Designing an antibody Fv against an S4 domain protein

The target was an RNA-binding S4 domain-containing protein from Verrucomicrobiota: MANPNASSEPREVAVREVPIELCQFIKFGGLAESGGAAKQLVAEGGVLLNGALETRKRKQLVAGDRVTIAGQTIVVKVG

The starting binder was an antibody Fv: VH: EVQLQQSGAELVKPGASVKLSCTASGFHFKFYRMHWVKQRPEQGLEWIGRIDPSNGETRYDPKFQGKATITADTSSNSAYLQVSSLTSEDTAVYYCARSNIDTDIFLYWGQGTSVTVSS VL: DIQMTQTTSSLSASLGDRVTISCRASQDIGNYLNWYQQKPDGTVKLLIYYSSKLLSGVPSRFSGSGSGTDYSLTISNLEQEDVATYFCQQVYSDPLTFGGGTKLEIK

Predicted structure:
């Protein structure tokens, strides 16, 4: 973790229920403009899930999961 | 498919400069950092530096400060390495590599560009 | 600057062997260490990041371990395609630095 600007607080994104697919969450959280764009970001290795590279587009997320793209982090929150 | 395509081999004379290119395709160029790595014959790898193409910010190993210049052009999805005042010590294969801006994981590498400095 | 040392520069082993390649950092690097494979044709690929995380698509016979200053890459059940030079790299702090490499040959 070499991000000295970690003051960029992760943004909580409320979802109705979990599990939620990774690509759906990326789009819902505003880090991609479309489902296709979200799938491309995952496929190209642009997505970290809890600090690890994630290339599975249909990876299921639960509350507390952290998704990072290009320095922006969103966190799954139920409710 | 992600690709980093590097420019062709260079045969150059001492004292000249060379500018190498690394053209990206298959990913969102501005979302990542581009790195340059040097490998002299029969030797290991040396990190030269990196650039963030979104804002042009660079970071260099102090050993290459003043010797190497890294630039990027978002309109052509390309990163460049210029090496100046060439000597025989600059004879090497030069690689570009991509990392996420949050980690320095070099997930994709170019094929390498051979530079030979000869009199 | 953080120096990375791979004490063994060349290693020869038989098909099916288990080999371990060592990498030592001059200071604690907090598991911020990657392993790369460079094939004889010059092609470089990431194998392992953050000391022990195996990249998707890399054969499970590759594994990484270690912490602090001492790290290793283990290849179990050695195969002909594993002929390559293996480099560790610290990514704890700039400048990013590589180990000197360990060339693996099959006898």
């Amino acid at each position: 973790m070499a991000n000295p600007n970690a003051s960029s607080e992760p943004r909580e994104v409320a979802v109705r229920e979990v599990p939620i697919e990774l690509c759906q969450f990326i789009k819902f959280g505003g880090l991609a403009e479309s489902g296709g764009a979200a799938k491309q970001l995952v496929a190209e290795g642009g997505v970290l899930l809890n600090g690890a590279l994630e290339t599975r587009k249909r990876k299921q997320l639960v509350a507390g999961d952290r998704v990072t793209i290009a320095g922006q982090t969103i966190v799954v929150k139920v409710g | 498919e992600v690709q980093l395509q590097q420019s062709g081999a260079e045969l150059v004379k001492p004292g000249a400069s060379v500018k190498l290119s690394c053209t990206a395709s298959g990913f969102h160029f501005k979302f990542y950092r581009m790195h340059w790595v040097k490998q002299r014959p029969e030797q290991g790898l040396e990190w030269i530096g990196r650039i963030d193409p979104s804002n042009g910010e660079t970071r260099y190993d102090p050993k290459f400060q003043g010797k190497a210049t890294i630039t990027a052009d978002t309109s052509s999805n390309s990163a460049y390495l210029q090496v100046s005042s060439l000597t025989s010590e600059d004879t090497a294969v030069y690689y570009c590599a991509r990392s996420n801006i949050d980690t320095d994981i070099f997930l994709y590498w170019g094929q390498g560009t051979s530079v030979t400095v000869s009199s | 600057d953080i120096q990375m040392t791979q004490t063994t520069s060349s290693l020869s082993a038989s098909l099916g062997d288990r080999v371990t390649i060592s990498c030592r950092a001059s200071q604690d690097i907090g598991n911020y260490l990657n392993w790369y494979q460079q094939k004889p044709d010059g092609t470089v690929k990431l194998l392992i990041y953050y000391s022990s995380k195996l990249l998707s698509g890399v054969p499970s016979r590759f594994s990484g371990s270690g912490s602090g200053t001492d790290y290793s890459l283990t290849i179990s059940n050695l195969e002909q395609e594993d002929v390559a030079t293996y480099f560790c790299q610290q990514v704890y702090s700039d400048p990013l630095t590589f180990g000197g490499g360990t060339k693996l040959e099959i006898k």

Numbering is sequential along each chain. All structures and binding effects described here were predicted computationally, and none is an experimental result.

The site comprised a target helix bearing Q40, L41 and E44, the following stretch from G45 to T55, and a strand and loop from T68 to G71. Heavy-chain V2, F27, H28, Y32 and R98 surrounded target E44. The CDR-H3 loop reached target G45, A70 and G71, while light-chain Y49 lay against target A52 and L53.

The first mutant combined heavy-chain R98H with light-chain Y49F and was predicted to weaken binding. In CDR-H3, histidine kept arginine's hydrogen bond to the target E44 backbone. In the framework, phenylalanine still covered target A52 and L53 but lacked the hydroxyl to bond with the L53 backbone. Heavy-chain H28 also lost its backbone bond to target E44. These losses may have outweighed new contacts elsewhere, and the start remained the running best.

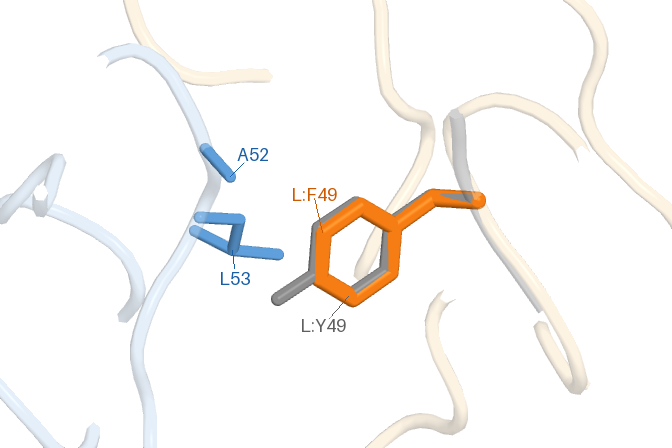
Light-chain Y49F is shown near target A52 and L53, with the old side chain gray, the new one orange and target residues blue. Throughout, dashed lines are the polar contacts of just the one model drawn; the text counts only contacts that most of the models share.

Heavy-chain T103F and D104L, both in CDR-H3, were predicted to improve binding. Threonine had only grazed target L48, whereas phenylalanine packed against L48 and G51. Leucine reached target N5, where aspartate had made no lasting contact, and light-chain K53 gained a hydrogen bond to the target G51 backbone. Added nonpolar packing plausibly helped, although neither replacement was tested alone. This mutant became the running best.

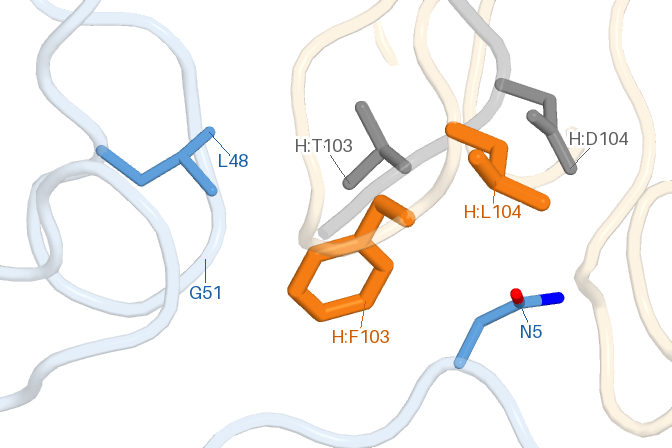
Heavy-chain T103F and D104L are shown with target N5, L48 and G51.

With heavy-chain F103I and light-chain K53R, the modelled interface improved. The smaller isoleucine held target L48 but left G51, and arginine in CDR-L2 kept the bond to the G51 backbone. Heavy-chain D102 gained a hydrogen bond to the target A70 backbone, while other CDR-H3 packing on target A70 and L53 fell away. The loop may have settled into a better fit. Both replacements joined heavy-chain L104 in the running best.

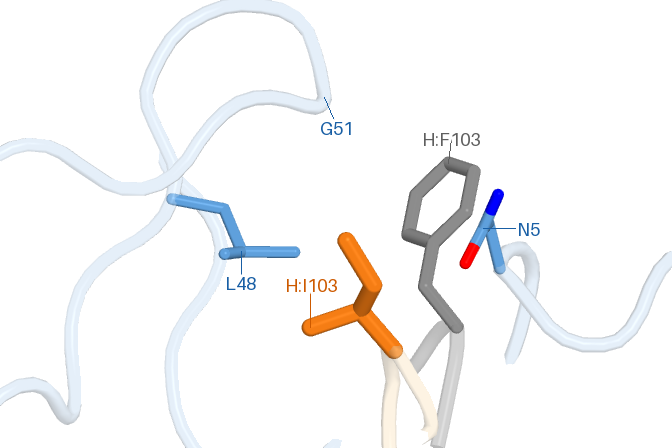
Heavy-chain F103I is shown with target N5, L48 and G51.

Heavy-chain N100E with light-chain R53Y was predicted to impair binding severely. The old side chains had bonded to the backbone of target G45 and G51, respectively. The mutant could not be placed reliably, so its contacts offered no explanation. Glutamate cannot normally donate a hydrogen bond as asparagine does, which may have contributed.

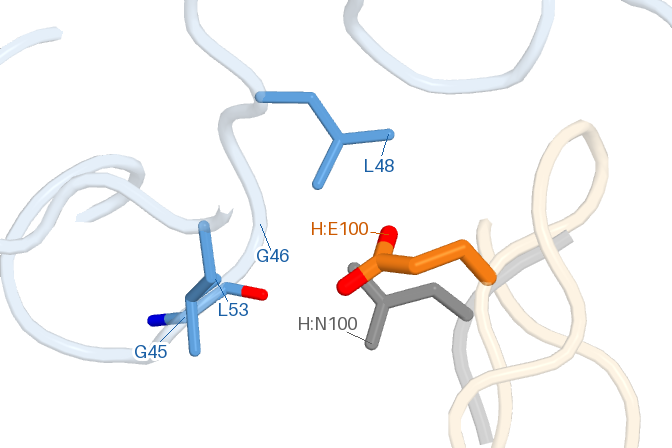
Heavy-chain N100E is shown with target G45, G46, L48 and L53.

After heavy-chain H28E and Y108H, the modelled interface deteriorated sharply. H28 in CDR-H1 had lain across target Q40, L41 and E44 and hydrogen-bonded to E44. Glutamate merely brushed E44, perhaps because the like charges repelled each other. The new histidine in CDR-H3 bonded to the target E44 backbone, apparently too little to compensate.

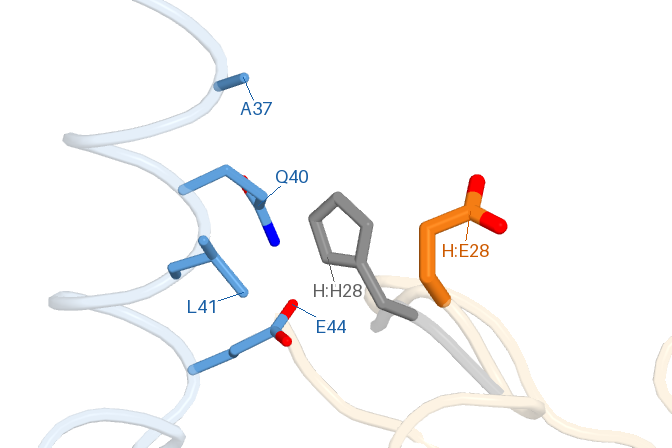
Heavy-chain H28E is shown with target A37, Q40, L41 and E44.

Pairing heavy-chain F27Y with light-chain Y49G was predicted to weaken binding greatly. Tyrosine in CDR-H1 rested on target E44 as phenylalanine had, but glycine, having no side chain, lost the bond to the target L53 backbone. That was the visible loss, though a cost from F27Y could not be excluded.

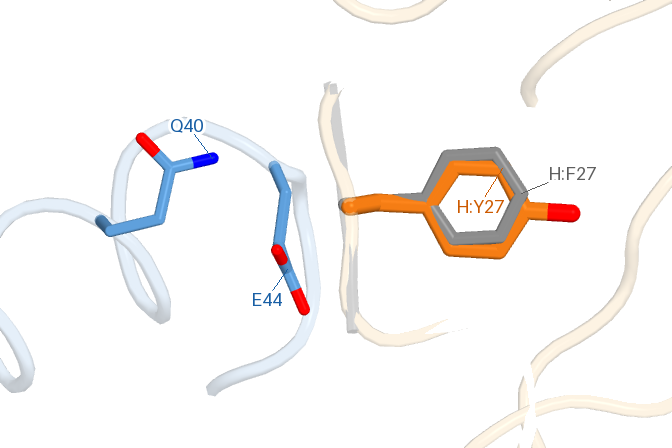
Heavy-chain F27Y is shown with target Q40 and E44.

Heavy-chain F27Y and R98H together were predicted to impair binding markedly. Both positions kept their contacts with target E44, so the local contacts did not explain the outcome. Nearby, heavy-chain F31 came away from target I69 and A70, suggesting that changes around E44 could shift the rest of CDR-H1.

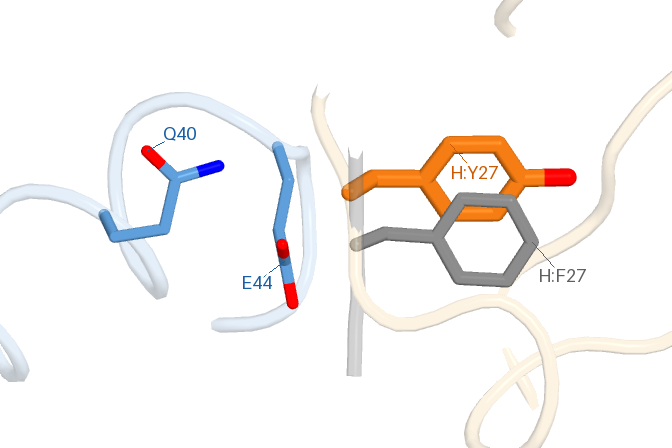
Heavy-chain F27Y appears beside target Q40 and E44.

Light-chain Y32T and R53S left predicted binding about the same. The CDR-L1 tyrosine had only skimmed target N3 and P4, while the arginine had bonded to the target G51 backbone. Neither smaller residue held a contact, suggesting that these interactions contributed little. The running best was retained.

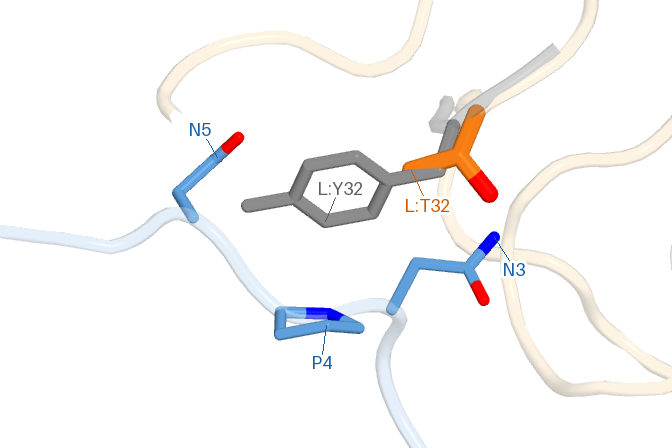
Light-chain Y32T is shown with target N3, P4 and N5.

In the mutant carrying heavy-chain G26S and Y32M, the modelled interface deteriorated greatly. Methionine packed against target E44 and G45 but could not reproduce tyrosine's hydrogen bond to E44. Serine bonded to target Q40 and E44, where glycine had offered a backbone bond to Q40, and heavy-chain R98 gained a salt bridge to E44. However, heavy-chain F27 lost its packing on that glutamate and heavy-chain H28 its backbone bond. The new polar contacts apparently could not replace the original CDR-H1 arrangement.

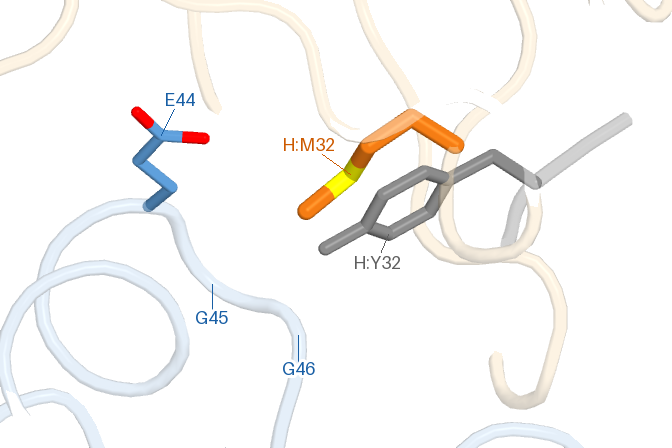
Heavy-chain Y32M is shown with target E44, G45 and G46.

Heavy-chain N100I and I103L were predicted to weaken binding. Leucine preserved the packing on target L48, and the new isoleucine also met L48, giving up asparagine's bond to the target G45 backbone. Losing that polar side chain may have mattered, even though heavy-chain R98 picked up a bond to G45.

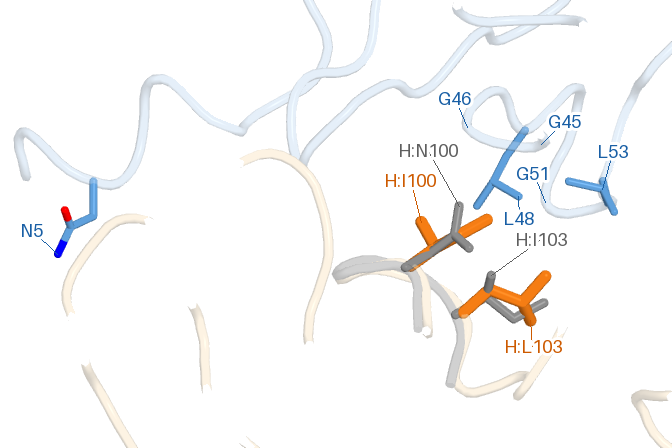
Heavy-chain N100I and I103L are shown with target G45, G46, L48 and G51.

The combination of heavy-chain G26V and Y32K was predicted to impair binding severely. Glycine had bonded through its backbone to target Q40, and tyrosine had engaged target E44 and G46. No dependable bound structure emerged, leaving the cause uncertain, but offering a positive charge to E44 was not enough in this pairing.

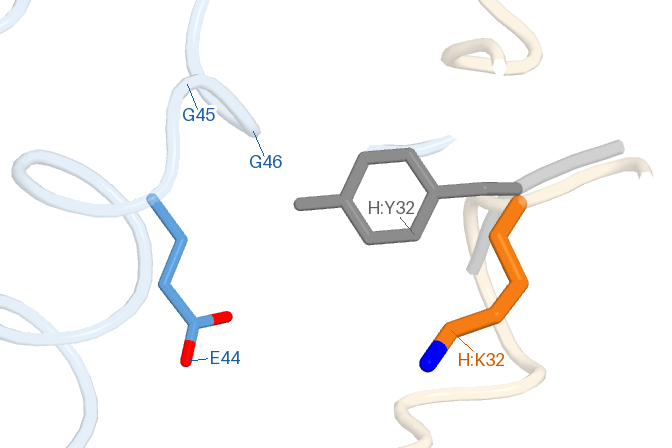
Heavy-chain Y32K is shown with target E44, G45 and G46.

With heavy-chain F31I and D102T, the modelled interface deteriorated steeply. The CDR-H1 phenylalanine had spanned target L41, I69 and A70, whereas isoleucine reached only A70. Threonine stayed against target T68 but lost aspartate's bonds to the backbone of target A70 and G71. Either the reduced hydrophobic cover or the missing carboxylate, a good acceptor for backbone amides, could have been responsible.

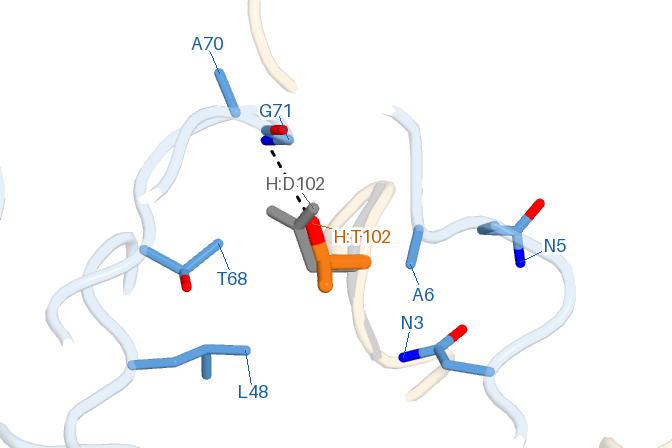
Heavy-chain D102T is shown with target residues including T68, A70 and G71.

Heavy-chain F31L with N100T was predicted to impair binding. Leucine only grazed target L41 and A70, and threonine sat loosely by target G45 and G46 without asparagine's hydrogen bond. Each replacement kept the general chemistry of its position but seemed to lack the reach.

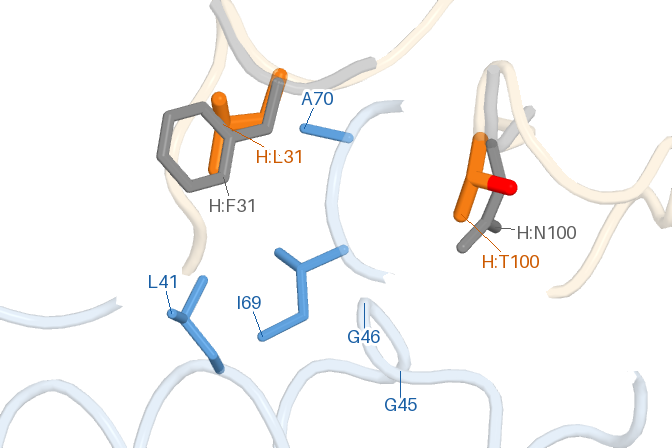
Heavy-chain F31L and N100T are shown with target L41, G45, G46, I69 and A70.

Heavy-chain I101G and I105L were predicted to weaken binding greatly. The isoleucines had made only glancing contact with target A70 and L53, respectively, and neither successor made any steady contact. Such small losses did not explain the outcome. Possibly glycine loosened CDR-H3, or the branched side chains had supported its shape.

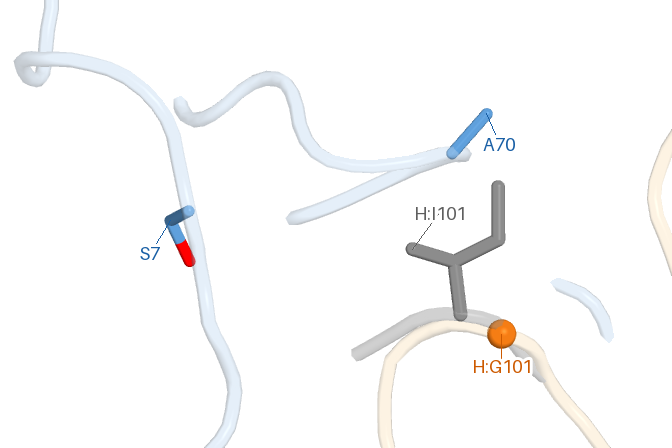
Heavy-chain I101G is shown with target S7 and A70.

Light-chain Y32S and S56N made little difference to predicted binding. Serine gave up tyrosine's faint contact with target N3 and P4, while asparagine in CDR-L2 turned a slight touch on target T55 into a hydrogen bond. A bond at the rim may gain little because water competes for it. Neither replacement was carried forward.

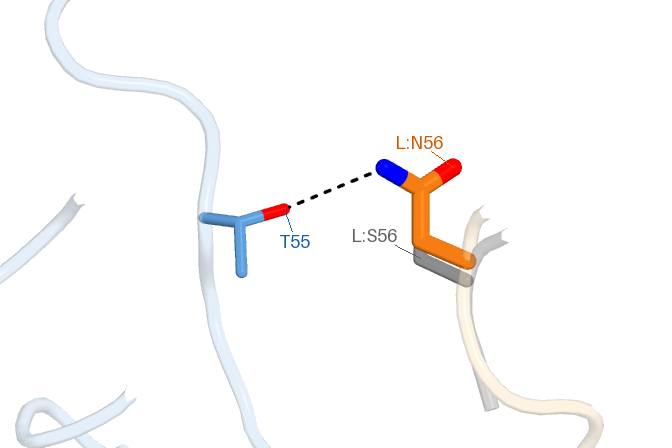
Light-chain S56N is shown with target T55.

Following heavy-chain Y32L and Y108F, the modelled interface deteriorated sharply. Both new side chains packed against target E44, but leucine lost tyrosine's hydrogen bond to it and the contact with target G46. Heavy-chain R98 also lost its bond to the E44 backbone. Surrounding a carboxylate with nonpolar groups while removing a donor was probably costly.

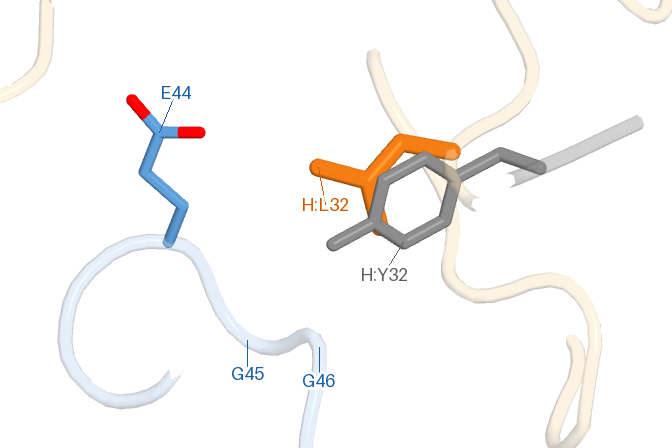
Heavy-chain Y32L is shown with target E44, G45 and G46.

The mutant with heavy-chain Y32V and I105F was predicted to weaken binding drastically. Its position on the target was too uncertain for contacts to be read. Valine lacked the hydroxyl that had bonded to target E44, although a bulkier residue near target L53 might also have interfered.

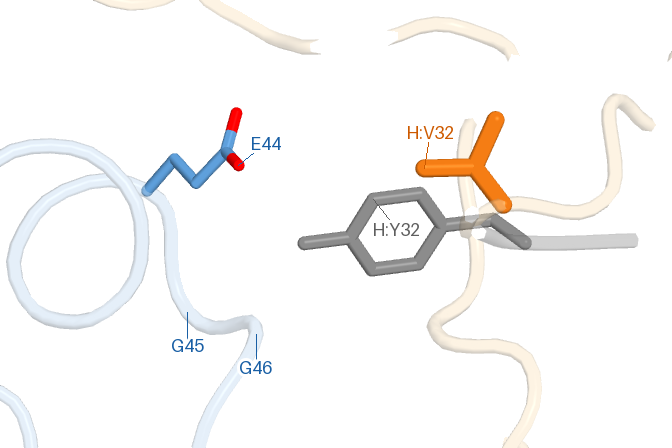
Heavy-chain Y32V is shown with target E44, G45 and G46.

With heavy-chain S54K and light-chain R53K, predicted binding was essentially unchanged. Neither serine nor lysine at the CDR-H2 position engaged the target, and the light-chain lysine lost arginine's bond to the target G51 backbone. That bond again looked dispensable, and the running best stayed as it was.

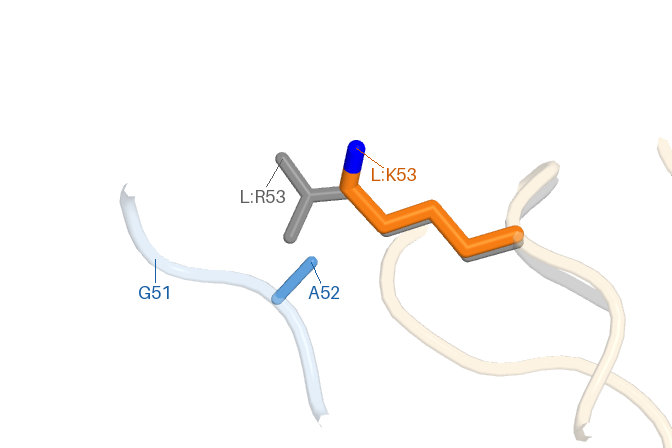
Light-chain R53K is shown with target G51 and A52.

The best design overall was the third mutant: VH: EVQLQQSGAELVKPGASVKLSCTASGFHFKFYRMHWVKQRPEQGLEWIGRIDPSNGETRYDPKFQGKATITADTSSNSAYLQVSSLTSEDTAVYYCARSNIDILIFLYWGQGTSVTVSS VL: DIQMTQTTSSLSASLGDRVTISCRASQDIGNYLNWYQQKPDGTVKLLIYYSSRLLSGVPSRFSGSGSGTDYSLTISNLEQEDVATYFCQQVYSDPLTFGGGTKLEIK

It differed from the start by heavy-chain T103I and D104L and light-chain K53R. Together these were predicted to strengthen binding greatly, and the complex was modelled with confidence.

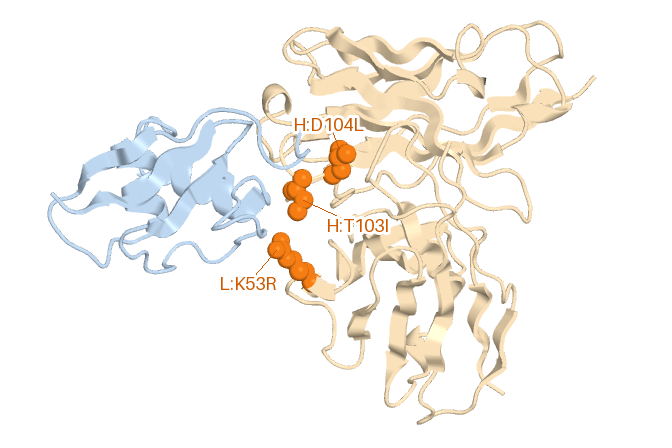
The final complex is shown with the target pale blue, the binder pale orange and the side chains that differ from the start as orange spheres.

The predictions favored a binder that enclosed target E44 with rings and hydrogen-bond donors, supplied by heavy-chain F27, H28, Y32 and R98, and that laid aromatic heavy-chain F31 across target L41, I69 and A70. They also favored polar side chains able to reach the target backbone: heavy-chain N100 at G45, heavy-chain D102 at A70 and G71, and light-chain Y49 at L53. The gains came with hydrophobic residues at heavy-chain 103, against target L48, and 104, although L104 held no steady contact in the final model. Light-chain 32 and 56 and heavy-chain 54 tolerated the replacements tried, and light-chain 53 accepted serine or lysine.

Because replacements came in pairs, these assignments remained inferences. On that footing, the predictions argued against an acidic residue beside target E44, smaller aliphatic residues at heavy-chain 31, glycine at heavy-chain 101, and the loss of tyrosine from heavy-chain 32 or light-chain 49.